Designing a minibinder for a DUF1349 domain-containing protein

Target sequence: MRNDFRWINEPQSWERKENSLTVTTDEKTDFWNTTWYGFKKFSGHIYGCDVTGNFTFQVKVKANFTKLYDQAGIMVMTDEDHWLKSGIEYNDGAPAIGSVLSLGHSDWATGVFPGSADLFWMRLTRKGDSLRLQYSADGEIWPLLRVAHFPVGEKCTVGVMCCTPERGGLLVQFEDFSLSEPLDKELHDLS

Starting binder sequence: MRNIRRFRIANGDMIEVEYPEEIDGTSDEVAARAKAYVEAGRATSPEDRVGSRIIRLERAPRR

Backbone model:
Amino acid sequence: MRNDFRWINEPQSWERKENSLTVTTDEKTDFWNTTWYGFKKFSGHIYGCDVTGNFTFQVKVKANFTKLYDQAGIMVMTDEDHWLKSGIEYNDGAPAIGSVLSLGHSDWATGVFPGSADLFWMRLTRKGDSLRLQYSADGEIWPLLRVAHFPVGEKCTVGVMCCTPERGGLLVQFEDFSLSEPLDKELHDLS
Amino acid sequence: MRNIRRFRIANGDMIEVEYPEEIDGTSDEVAARAKAYVEAGRATSPEDRVGSRIIRLERAPRR
């Protein structure tokens, strides 16, 4: 793991090893900006690094999602108003794969996660003002989840996120952090 | 690379301990020793026999 990773909203309990980060979420933590509900929250936990230009960020995520809105995955951001979070979020009694894009207000998309959600991968590629967001249930095939416009300049923070809007104490393990040159693959290429 | 564990103890103090990749015991045992040092009034510790030590202490406000 790179030494330049840092916390935003540092949790009370975490443990970092060479190839893993374990987090226990703080009480009533969330990321949301206004849409539908009228509230703004930026209290979720982020462990990330600053990057200039284009990249691919990838991570393995392990968690046992059990309460409404328990969530873990990845984050790319420049400030509290401009970010994209994506991963598994527990909704309506089941884990969902989704994303929230915030460019001053939140834009939420959600879908069905195929299989057991206790182990999954996230992959994010930045290409200029575009983000390509993929997930995997097996580490081999990488469905395209979202392509988004993210016109926030050359610098951003990218990393992992987790939070629990309705409780605390979700244990999340992130493994196999990878930050590399951007993948040069067609959008339909699921490898 | 050395591992780091951050945790809160009952009085609200936040402790960070640094310890080697391989230790005789578990990180729970490392945390328990650090907790005992802080409860005895110490803000730091020397490196112990397994190579662990407190690297950060944040005191909680009093009630």

Every structure and outcome here is a computed prediction, and none rests on a binding measurement.

Say we engineer M1→E and N3→D into the starting binder. Do we predict a gain, a loss, or no real change in binding?

Result: A large predicted loss. Binder M1, in a loop, rests against target R16, and binder N3, in the first strand, against target K17. Acids might seem to suit these basic partners, but the variant has no reliable bound structure. This comparison cannot separate the two edits, and the starting binder remains the working design.

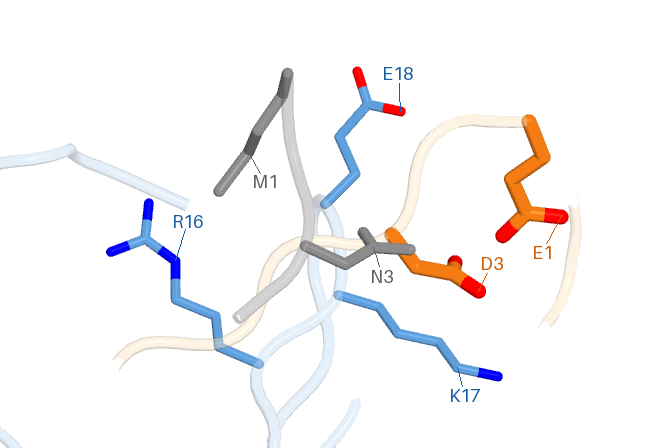
M1→E and N3→D near target R16, K17 and E18, with old side chains gray, new ones orange and target residues blue. These views use one predicted model apiece and draw its polar contacts as dashes; some don't hold up in repeat predictions, and the text doesn't count them.

Does P20→D weaken or strengthen predicted binding?

Result: It strengthens it greatly in the model. Neither residue at this loop position makes steady contact with the target, but the neighboring binder E21 no longer sits close to the like charge of target E18. Removing the rigid proline may let the loop relieve that repulsion. D20 joins the working design.

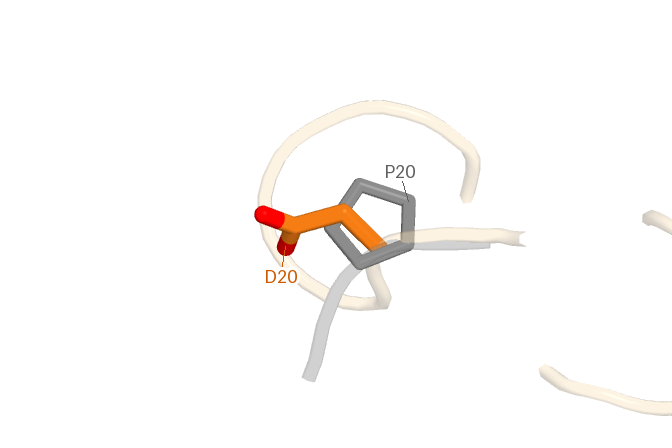
P20→D, with no target residue close enough to draw.

Do M1→Q and R53→M together improve predicted binding?

Result: Yes, the model favors the pair. Binder M1, which by now lies against target E18, gives way to a glutamine that hydrogen bonds to target N3. Position 53, in the fourth strand, has no steady target contact either way.

Elsewhere, binder F7 settles against target S13 and binder S27 against target E15. Binder R8 trades its earlier hydrogen bond to target Q12 for one between their backbones, while binder R6 loses contacts with target P11 and Q12. Closer strand pairing may explain the gain, though neither edit can be credited alone. Both are carried forward.

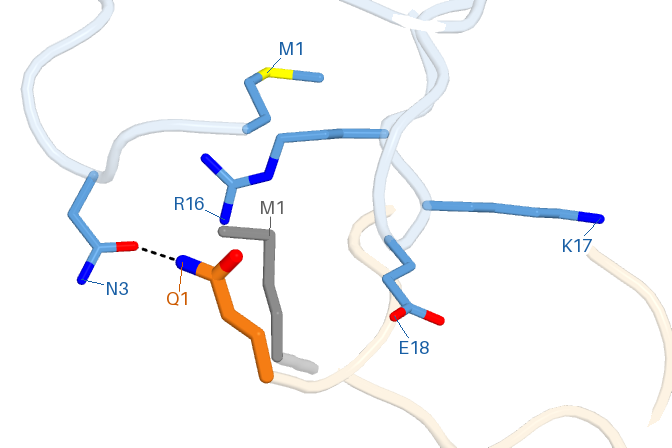
M1→Q near target M1, N3, R16, K17 and E18.

If the binder carried E21→L, would its predicted binding get stronger?

Result: No, it is expected to weaken sharply. In the working design, this loop glutamate forms a salt bridge with target K17. Leucine cannot supply the charge and makes no steady target contact, and binder S27 also loses its packing against target E15. The salt bridge appears important, and E21 stays.

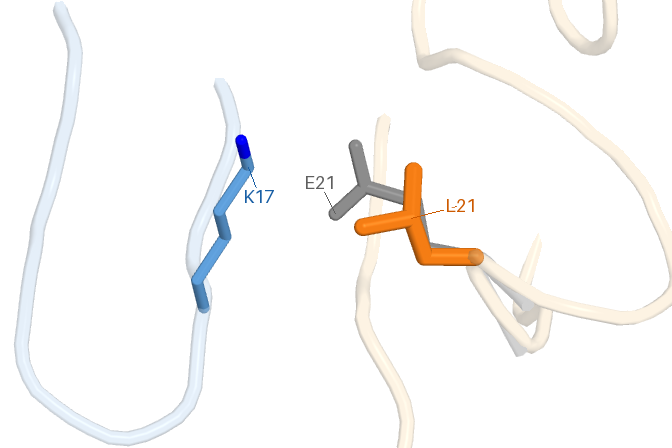
E21→L near target K17.

Would R42→Q hurt the binder's modelled grip on the target?

Result: No, predicted binding holds about steady. Neither side chain at this loop position engages the target consistently, which probably explains why removing the charge matters so little. The working design keeps R42.

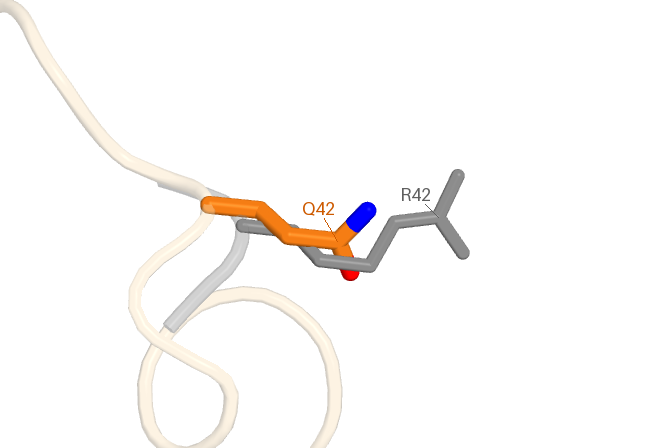
R42→Q, with no target residue within drawing range.

Say we introduce R5→F and M14→Y. Is the prediction a gain, a loss, or no real change?

Result: A large predicted loss. Binder F5 lies against target E15, as the arginine does, and binder Y14, in the second strand, packs against target Q12, which the methionine only grazes. However, the backbone hydrogen bond from binder R8 to target Q12 disappears, as does the packing of binder F7 and S27. Binder E16 also approaches the like charge of target E10. One or both rings may disturb the strand pairing, and neither edit is kept.

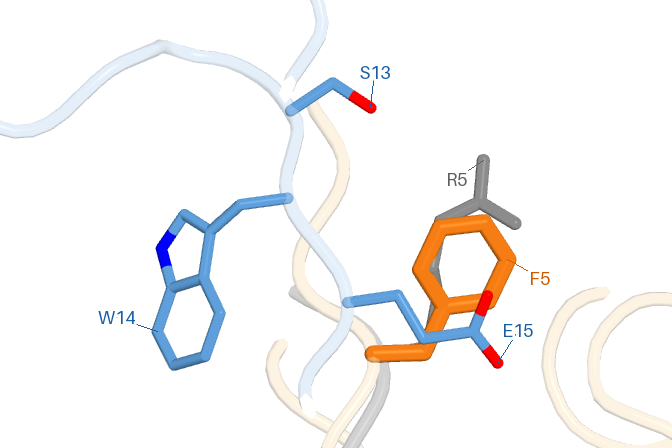
R5→F near target S13, W14 and E15.

Does R5→M weaken or strengthen binding in the model?

Result: It strengthens predicted binding. Both side chains pack against target E15, and the arginine forms no salt bridge there despite its opposite charge. A flexible, uncharged methionine may fill the space more comfortably. Binder S27, in the helix, gains a hydrogen bond to target K17 while losing its packing on target E15, and binder I4 stops packing on target W14. M5 enters the working design.

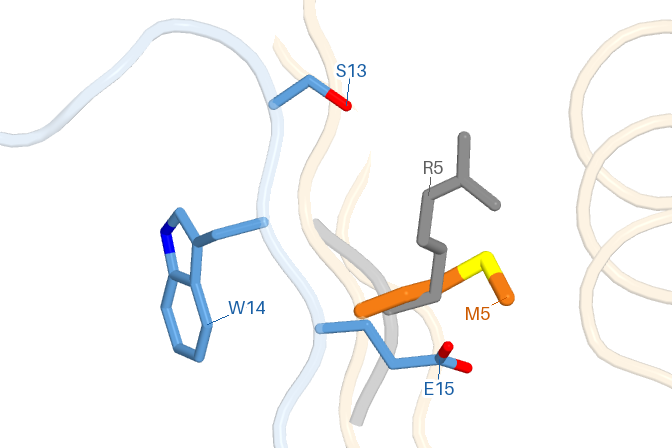
R5→M beside target S13, W14 and E15.

Does Q1→M improve predicted binding?

Result: No, it is roughly neutral in the model. Binder Q1 now only brushes target M1 and R16, and methionine is similarly loose, with added glancing contacts to target N3 and E18. This hints that the earlier paired gain may owe more to R53→M, though the surrounding design has since changed. Q1 stays.

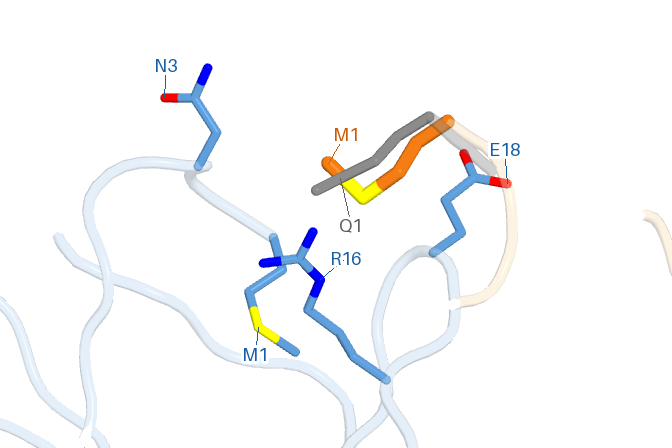
Q1→M near target M1, N3, R16 and E18.

If the binder carried N3→D alone, would its predicted binding get stronger?

Result: No, it is expected to become much weaker. The aspartate keeps the asparagine's packing against target K17 and adds a salt bridge to it, while binder I4 regains contact with target W14. These contacts do not explain the loss. One possibility is that target K17 already has an acidic partner in binder E21, so a second acid brings more cost than benefit. N3 is retained.

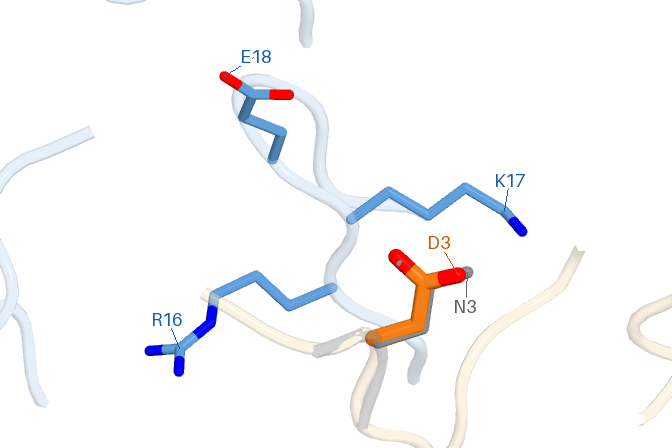
N3→D near target R16, K17 and E18.

Would N3→W hurt the binder's modelled grip?

Result: Yes, predicted binding falls steeply. The compact asparagine fits against target K17, whereas the tryptophan variant yields no trustworthy placement on the target. Together with the aspartate result, this suggests a site that prefers a small, neutral side chain. The working design is unchanged.

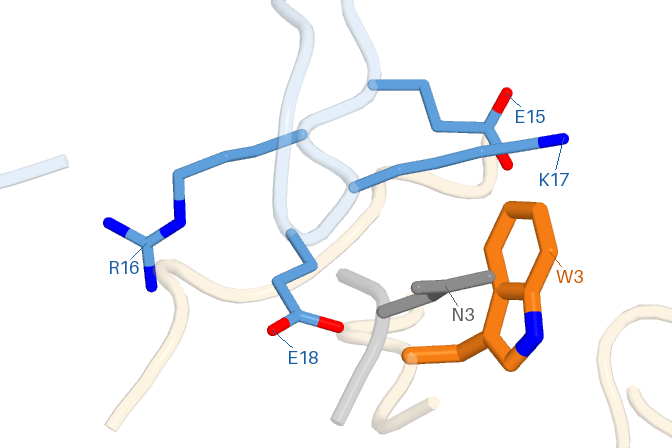
N3→W laid onto the earlier design's pose, near target E15, R16, K17 and E18.

Say we make R6→I. Should we expect a gain, a loss, or no real change in binding?

Result: A large predicted loss. Binder R6, in the first strand, forms a salt bridge with target E10, packs against target W14 and hydrogen bonds to that tryptophan's backbone. With isoleucine, the model finds no convincing complex. A short, branched hydrocarbon presumably cannot replace a side chain that both lies along a ring and reaches an acid. R6 stays.

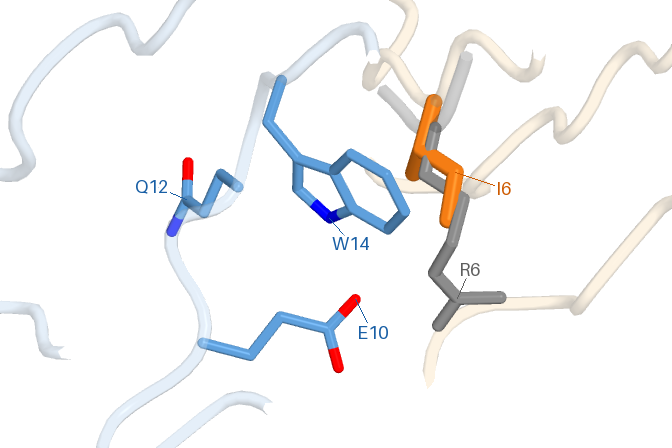
R6→I near target E10, Q12 and W14.

Does I4→F weaken or strengthen predicted binding?

Result: It weakens it greatly in the model. Both residues make a backbone hydrogen bond with target R16, and phenylalanine adds packing against target W14, so the contacts alone do not account for the drop. Isoleucine's branched shape favors strands and may hold this segment in a better geometry. I4 is kept.

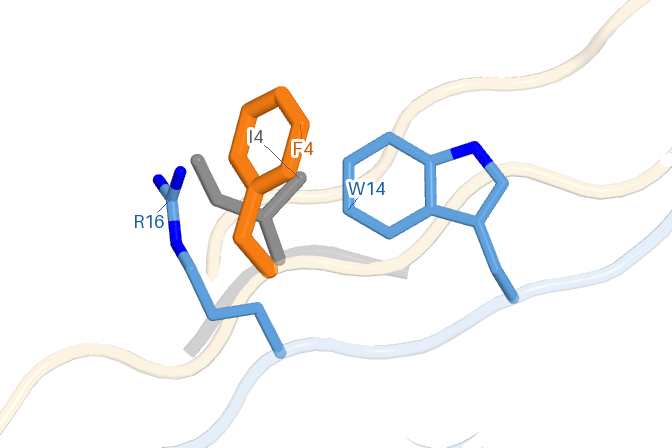
I4→F near target W14 and R16.

Do M5→R and R42→L together improve predicted binding?

Result: No, computed binding gets worse. The restored arginine only skims target S13, W14 and E15, whereas methionine packs against E15. Binder S27 loses its hydrogen bond to target K17, and binder I4 returns to target W14. Position 42 still has no steady target contact. Reversing the favorable R5→M edit is the likelier cause, although L42 is not tested alone. Neither edit is adopted.

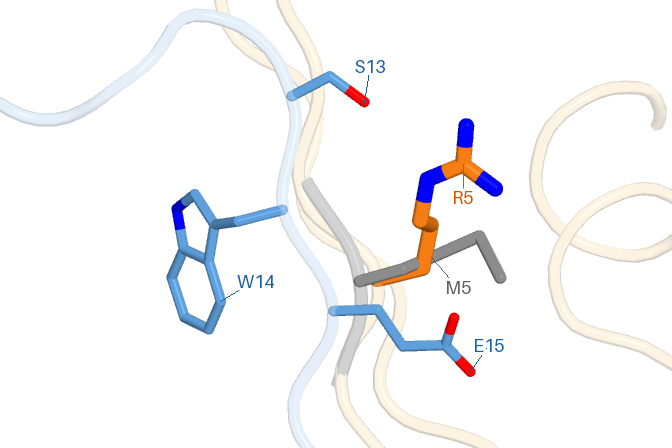
M5→R near target S13, W14 and E15.

If the binder carried R6→K, would its modelled binding get stronger?

Result: No, it is predicted to weaken, though less than with isoleucine. Lysine preserves the salt bridge to target E10 and both the packing and backbone bond with target W14, even adding packing against E10. Positive charge thus seems to supply only part of what is needed. Arginine's broad, flat tip may suit the acid and ring better, and R6 remains.

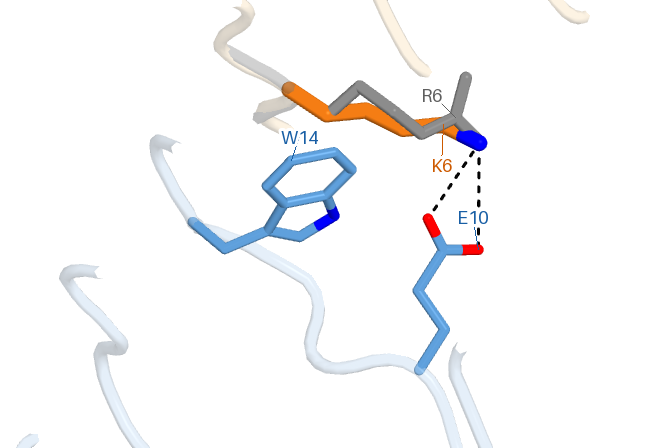
R6→K near target E10 and W14.

Would R8→Q hurt the binder's predicted grip?

Result: Yes, modelled binding weakens considerably. Binder R8 packs against target Q12 and pairs with its backbone, while glutamine makes only faint contact. Binder F7 loses target S13, and binder E16 moves near the like charge of target E10. New packing by binder I4 on target W14 and binder R6 on target E10 does not compensate. The long arginine seems to secure this end of the strand, and it stays.

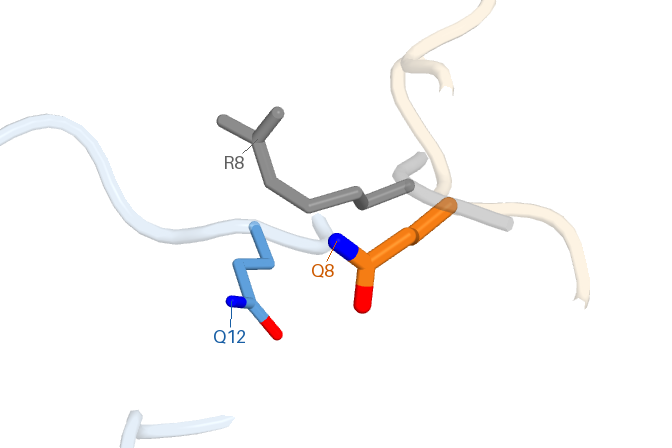
R8→Q near target Q12.

Say we combine I4→K and F7→Y. Does the model give a gain, a loss, or no real change in binding?

Result: A large predicted loss. Binder K4 keeps the backbone bond to target R16 and adds packing on target W14, but binder Y7 has only fleeting contact with target Q12 and S13, where phenylalanine packs against S13. Binder R8 loses both its contacts with target Q12, although binder Q1 and R6 gain some packing. The strand pairing may be fraying, and either edit could be responsible. Both are discarded.

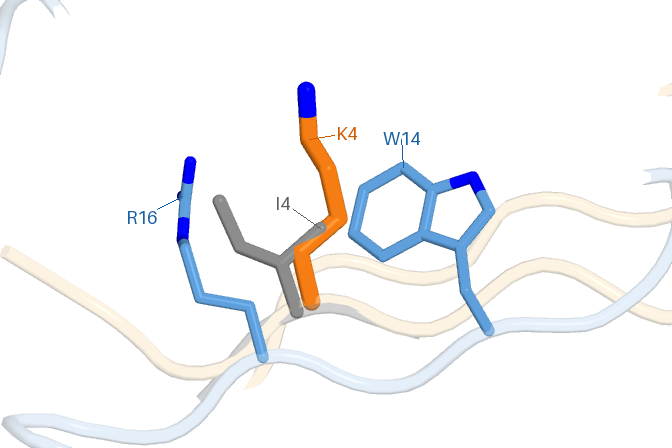
I4→K near target W14 and R16.

The best design overall carries M1→Q, R5→M, P20→D and R53→M. It is predicted to bind far better than the starting binder, with a confidently modelled interface.

Final binder sequence: QRNIMRFRIANGDMIEVEYDEEIDGTSDEVAARAKAYVEAGRATSPEDRVGSMIIRLERAPRR

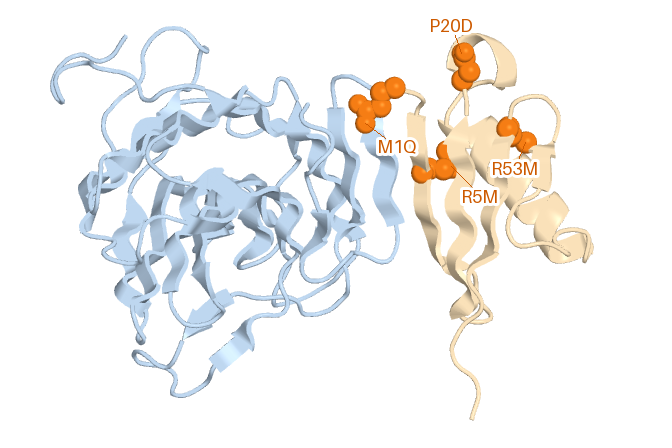
The final complex, with the target pale blue, the binder pale orange and side chains that differ from the start as orange spheres.

For this target, the predictions favor a binder strand paired with the target's Q12 to K17 segment, through backbone hydrogen bonds from binder I4, R6 and R8 to target R16, W14 and Q12, respectively. Along that strand, they favor small, neutral N3 against target K17, branched I4, flexible M5 against target E15, and arginines at 6 and 8, with R6 reaching target E10 and W14. Binder F7 and M14 rest on target S13 and Q12, though neither is changed in isolation.

Beyond the strand, the predictions favor an acid at binder position 21 for target K17, with aspartate preferred to proline just before it. Binder Y19 and S27 supply hydrogen bonds to target E15, and S27 also to target K17. Binder positions 1 and 42 appear more tolerant. The model disfavors bulky rings at binder positions 3 and 4, an acid at 3, and shorter replacements for the arginines at 6 and 8. Acids crowding target E10 or E18 also look best avoided, and an added contact or salt bridge does not by itself mean better predicted binding.